Tuning a minibinder against SdhE

The binder covered a mostly helical surface of the FAD assembly factor SdhE from a Rhodospirillaceae bacterium, where exposed leucines lay beside a glutamate, an arginine and the end of the chain. All structures and outcomes here were computed rather than measured, with each effect drawn from a comparison of predicted interfaces.

The target sequence was: MDDRRKRILYRANHRGMTETDRLLGGFADAHLDAMTGPELDEFELLLDQGDNELLSWILADAPDNPDFAGNLVLKRIIAFKNNL

The starting binder, 76 residues long, was: SSQMEKNVKSVTKLAQSLKSPAAMAPKLKLLDVKLDFWDLRKQGKEPSPALIKALKDIAKEKEKVKAEEAVAAANQ

The binder's second helix made most of the contacts. Its Met24, Lys27 and Leu28 gathered around target Leu59, its Lys34, Leu35 and Trp38 met target Leu84, and its Asp36 and Asp39 formed salt bridges with target Arg22. The first helix and the following loop touched the target between Asn52 and Asp64. Each variant was made from the running best, initially this design.

Carrying K27A, L28F and L31I, the binder was predicted to be impaired in binding relative to the running best. Binder Lys27 had rested on target Leu59, and binder Leu28 on target Glu19, Leu55 and Leu59, while binder Leu31 only grazed the surface. The variant could not be placed reliably. Lost packing at 27 or crowding at 28 may have been responsible.

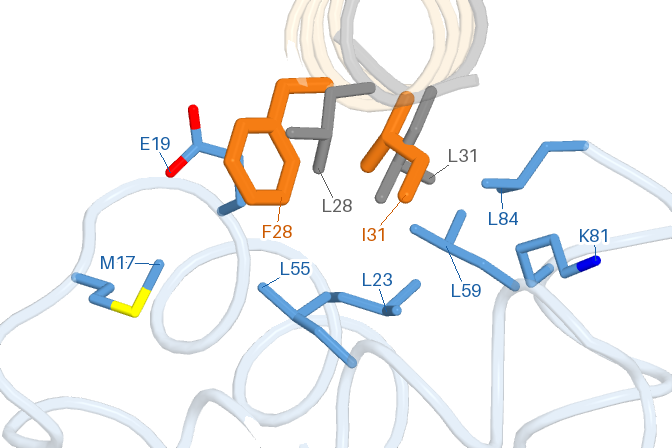
L28F and L31I are shown near target Glu19, Leu23, Leu55 and Leu59, with old side chains gray, new ones orange and target residues blue. Only one of the repeated predictions is pictured each time, with dashes for its possible hydrogen bonds; the text follows the consensus of the predictions, so the two can differ.

Versus the running best, the variant with S10E, K34A and W38R bound worse in the model. Binder Ser10 had made no lasting contact, but Lys34 had touched target Leu84, and the Trp38 ring had covered target Gly26, Phe80 and Leu84. No dependable arrangement emerged to show which replacement mattered.

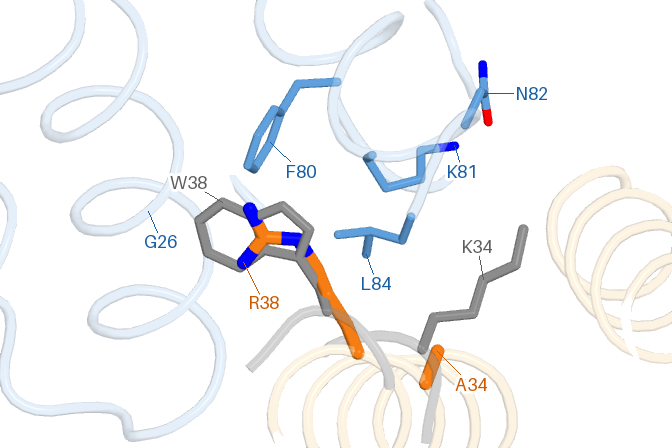
W38R and K34A are shown beside target Gly26, Phe80 and Leu84.

Swapping in L14M, K34E and L35D left a far weaker predicted binder, with no settled position on the target. Binder Leu14 had touched target Ala60, Lys34 had met target Leu84, and Leu35 had lain against target Arg22 and Leu84, its backbone hydrogen-bonded to the arginine. Putting a carboxylate in that sheltered spot was plausibly costly.

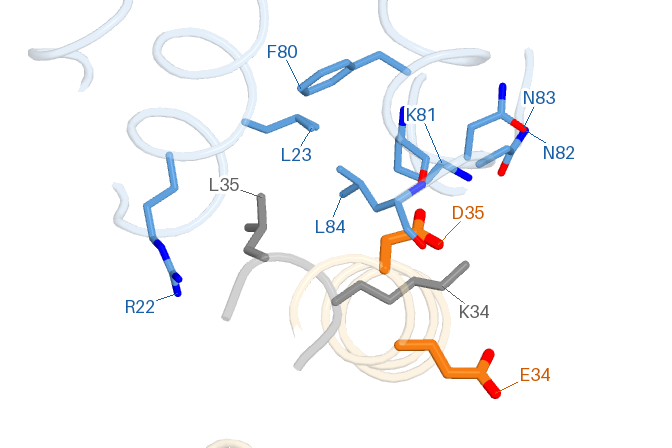
K34E and L35D are overlaid on the earlier pose, near target Arg22 and Leu84.

Binding was evaluated for D32R with W38R, which helped in the prediction. Binder Asp32 had sat near the like charge of target Glu19, whereas Arg32 lay against that glutamate and formed a salt bridge. Binder Arg38 still reached target Phe80 and Leu84 but not Gly26. Turning repulsion into attraction was the likeliest explanation, although neither replacement was tested alone. Both were carried forward.

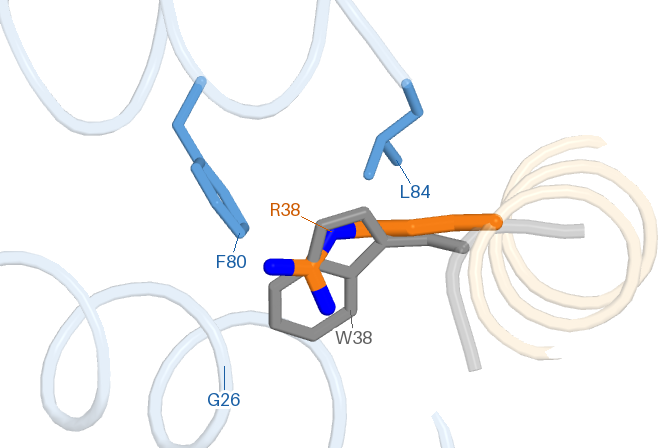
W38R is shown with target Gly26, Phe80 and Leu84.

The binder with T12V, M24W and R32Q was expected to bind less avidly than the new running best. Binder Thr12 had touched target Asp64, and Met24 had lain on target Asn52, Leu55 and Ser56. In the shifted complex, neither successor held a contact. Binder Gln32 hydrogen-bonded to target Glu19 but lacked the charge for a salt bridge.

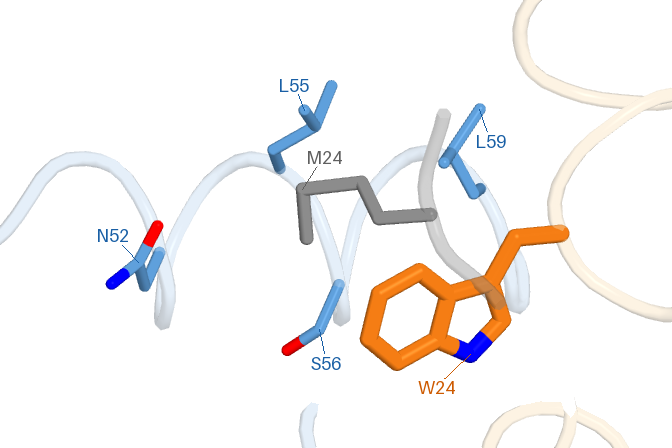
M24W is shown near target Asn52, Leu55, Ser56 and Leu59.

According to the prediction, the variant with P21K and K34A bound worse than the running best. Binder position 21 stayed out of the interface, and Ala34 still met target Leu84. However, the binder moved, gaining contact with target Leu59 while slipping from Ser56, Ala60 and Asp64. Contacts at the replaced positions did not explain the decline.

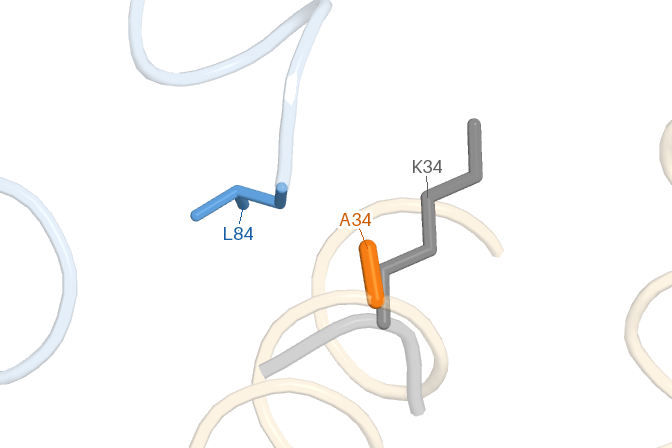
K34A is shown beside target Leu84.

Carrying L14F, K19Y and R38E, the binder was about unchanged in predicted binding, and the running best was kept. In the binder's loop, Lys19 had formed salt bridges with target Glu53 and Asp64. Tyr19 instead lay against target Ser56, Trp57, Ala60 and Asp64 and hydrogen-bonded to the nearby backbone. These gains, in a shifted pose, may have offset the lost bridges and the contacts given up at binder positions 14 and 38.

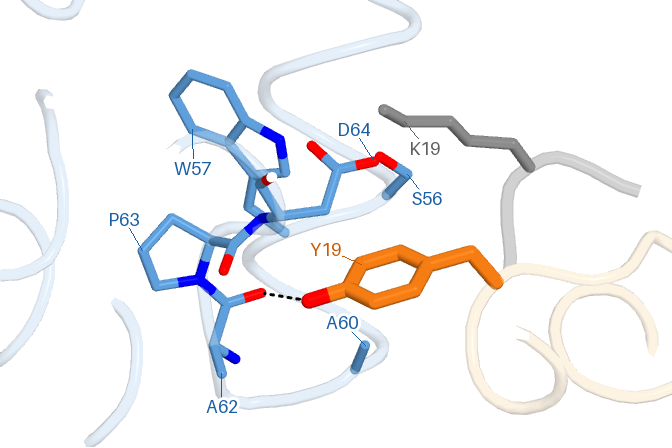
K19Y is shown among target Ser56, Trp57, Ala60 and Asp64, with the old binder overlaid on the new pose.

Versus the running best, the variant with K19W and M24H was computed to bind worse. Binder Trp19 touched target Asn52 and Leu55 but could not replace the lysine's salt bridges. Binder His24 met target Leu59 instead of the methionine's partners, and the first helix lost its hold on target Ala60 and Asp64.

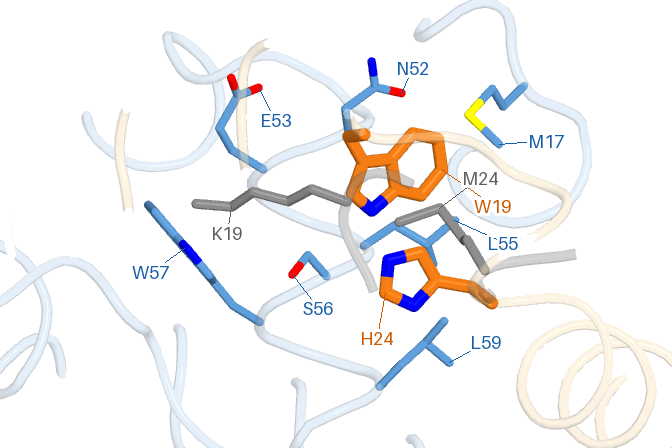
K19W and M24H are shown near target Asn52, Glu53, Leu55 and Leu59.

Swapping in K19V and D39K gave a weaker binder in the model. The pose changed, binder Val19 found no stable partner, and Lys39 only brushed target Arg22, with which the aspartate had paired. Lost salt bridges at both sites probably contributed, as might a positive charge facing the arginine.

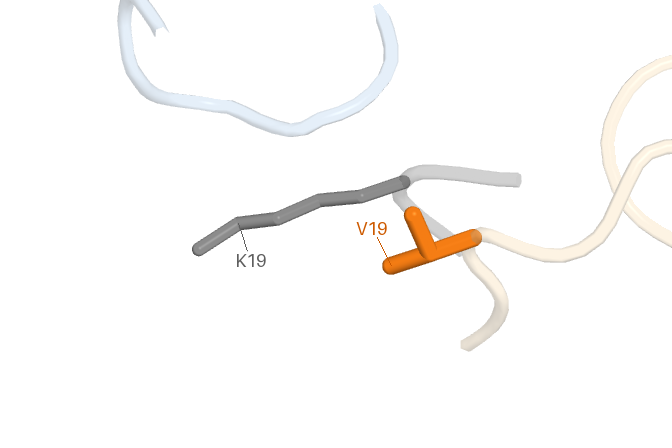
K19V is shown with the old binder overlaid on the new pose and no target residue close enough to draw.

Binding was evaluated for M24L, K27E and L31N, which together hurt it greatly in the prediction and left the binder's placement uncertain. Binder Met24 had lain by target Leu55, Lys27 on target Leu59, and Leu31 on target Leu23. Glutamate and asparagine presumably suited these nonpolar partners poorly.

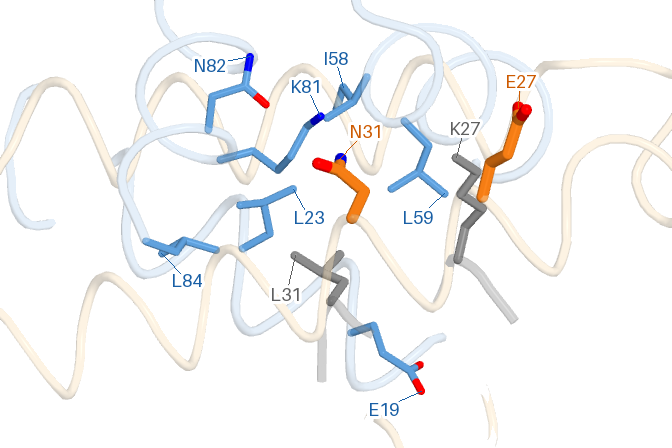
L31N and K27E are overlaid on the earlier pose, near target Leu23 and Leu59.

The binder with L14K, L28E and R32Y was expected to bind far less avidly than the running best. No reliable complex emerged, but the earlier contacts suggested why. Binder Glu28 put a negative charge where leucine had touched target Glu19, Leu55 and Leu59, Tyr32 could not keep the salt bridge to target Glu19, and Lys14 brought charge to the contact with target Ala60.

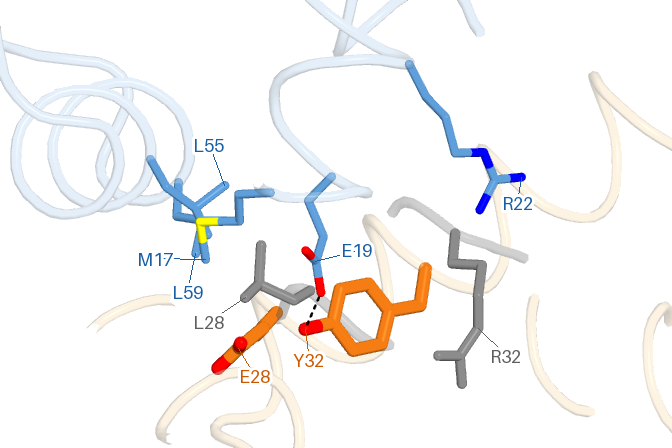
L28E and R32Y are shown near target Glu19, Leu55 and Leu59.

According to the prediction, the variant with M24E and L31I bound far worse than the running best. Binder Ile31 kept target Leu23 and added Leu59 and Lys81, while binder Glu24 traded target Asn52, Leu55 and Ser56 for Leu59. The binder shifted, losing contacts from its first helix and loop. A carboxylate against a leucine may have outweighed the added packing.

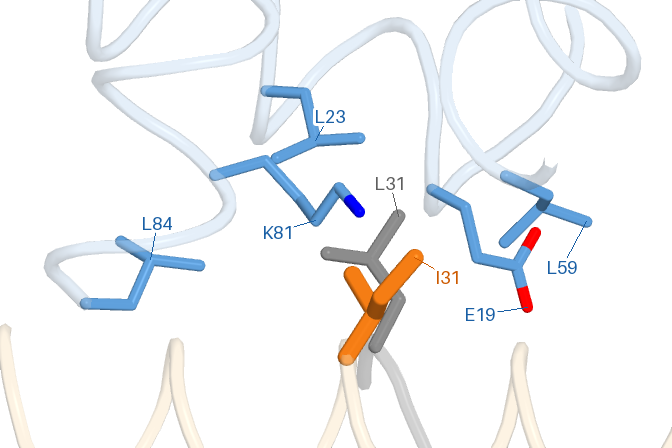
L31I is shown among target Leu23, Leu59 and Lys81.

Carrying Q16L, L18I and D36E, the binder was impaired in modelled binding. Binder Glu36 preserved the salt bridge to target Arg22, and position 16 had little contact to lose. Binder Leu18, however, had nestled against target Ser56, Leu59 and Ala60, and Ile18 held none of them as the pose moved. Isoleucine's branch near the backbone may have fitted the loop less well.

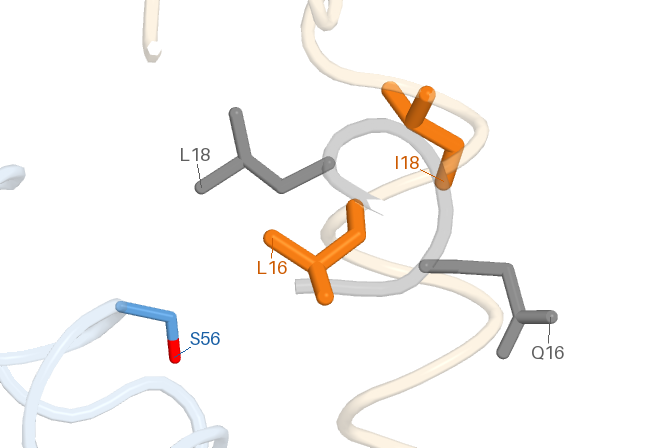
L18I and Q16L are shown near target Ser56, with the old binder overlaid on the new pose.

Versus the running best, the variant with S10K, K34A and K62M was predicted to bind far better, and all three replacements were carried forward. Binder positions 10 and 62 had no lasting target contact before or after, and Ala34 met target Leu84 as the lysine had. The binder resettled, bringing its Thr12 and Gln16 onto target Asn82 and its Met24 onto target Leu59, while earlier first-helix and loop contacts were lost. Local contacts did not explain the gain, and K34A had also appeared in poorer variants, so no single replacement could be credited.

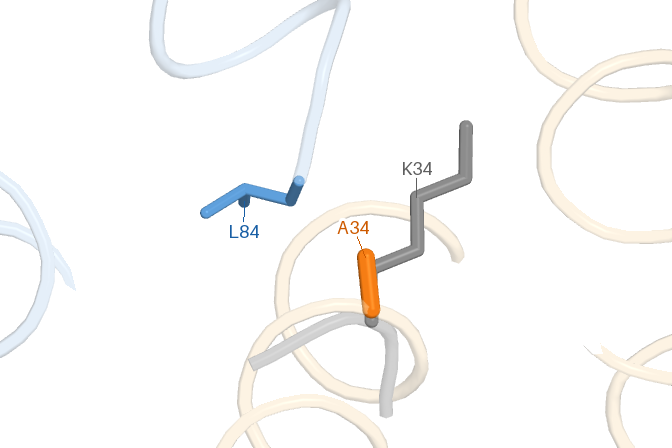
K34A is shown next to target Leu84.

Swapping in K27D, D36L and R38L left a far weaker predicted binder than this running best, with no trustworthy pose. Binder Lys27 had lain along target Leu59 and hydrogen-bonded to its backbone, a role the short, acidic aspartate was unlikely to fill. Binder Leu36 could not keep the salt bridge with target Arg22. Binder Arg38 had by then only skimmed the target.

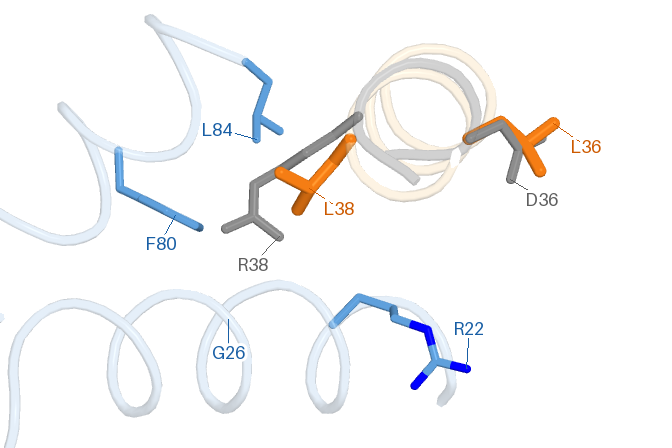
R38L and D36L are shown near target Arg22, Gly26, Phe80 and Leu84.

Binding was evaluated for T12L with L35N, which hurt it severely in the model and gave no convincing complex. Binder Thr12 had touched target Asn82, and Leu35 had rested on target Arg22 and Leu84. As with aspartate earlier, a small polar residue at 35 probably could not reproduce the leucine's packing, though T12L may have contributed.

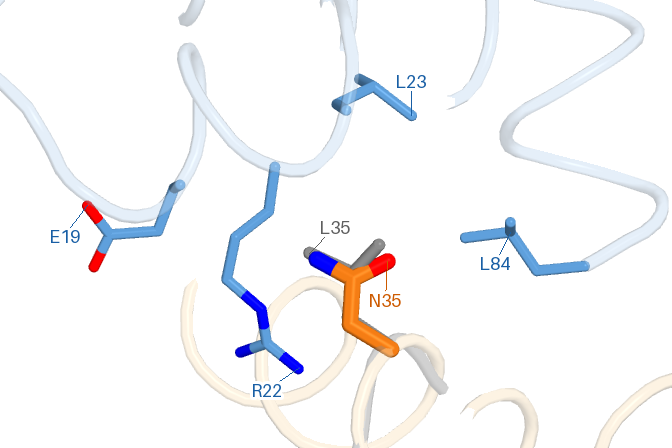
L35N is overlaid on the earlier pose, near target Arg22 and Leu84.

The best design overall carried S10K, D32R, K34A, W38R and K62M. It was predicted to bind far better than the start, through a confidently modelled interface. Its sequence was: SSQMEKNVKKVTKLAQSLKSPAAMAPKLKLLRVALDFRDLRKQGKEPSPALIKALKDIAKEMEKVKAEEAVAAANQ

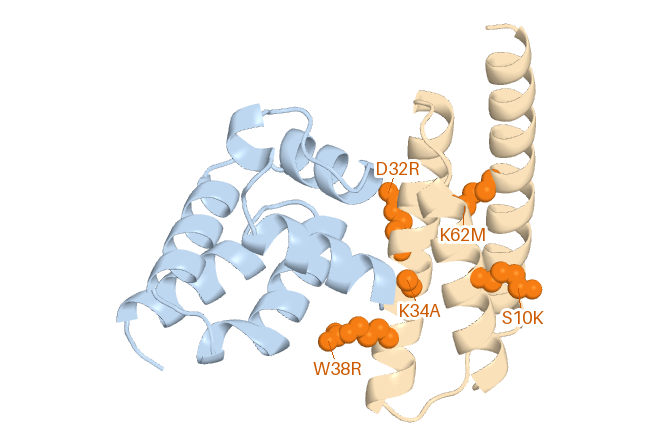
The whole final complex is shown with the target pale blue, the binder pale orange and the side chains that differ from the start as orange spheres.

The predictions favored a binder whose second helix carried the interface. Its nonpolar face used Met24, Leu28 and Leu31 to cover the target around Leu23 and Leu59, and Leu35 to meet target Arg22 and Leu84. Complementary charges bordered that face, with binder Arg32 opposite target Glu19 and acidic residues at 36 and 39 opposite target Arg22. The binder's long hydrogen-bond donors, Lys27 and Arg41, reached the target backbone at Leu59 and Leu84. Alanine sufficed at binder position 34, tryptophan was dispensable at 38, and Thr12 and Gln16 added contact with target Asn82.

The predictions disfavored variants that put acidic or small polar residues on the nonpolar face, placed rings at 24 or 28, shortened Lys27, or broke the salt bridges to target Glu19 and Arg22. Because replacements always came in groups, each of these preferences remained an inference.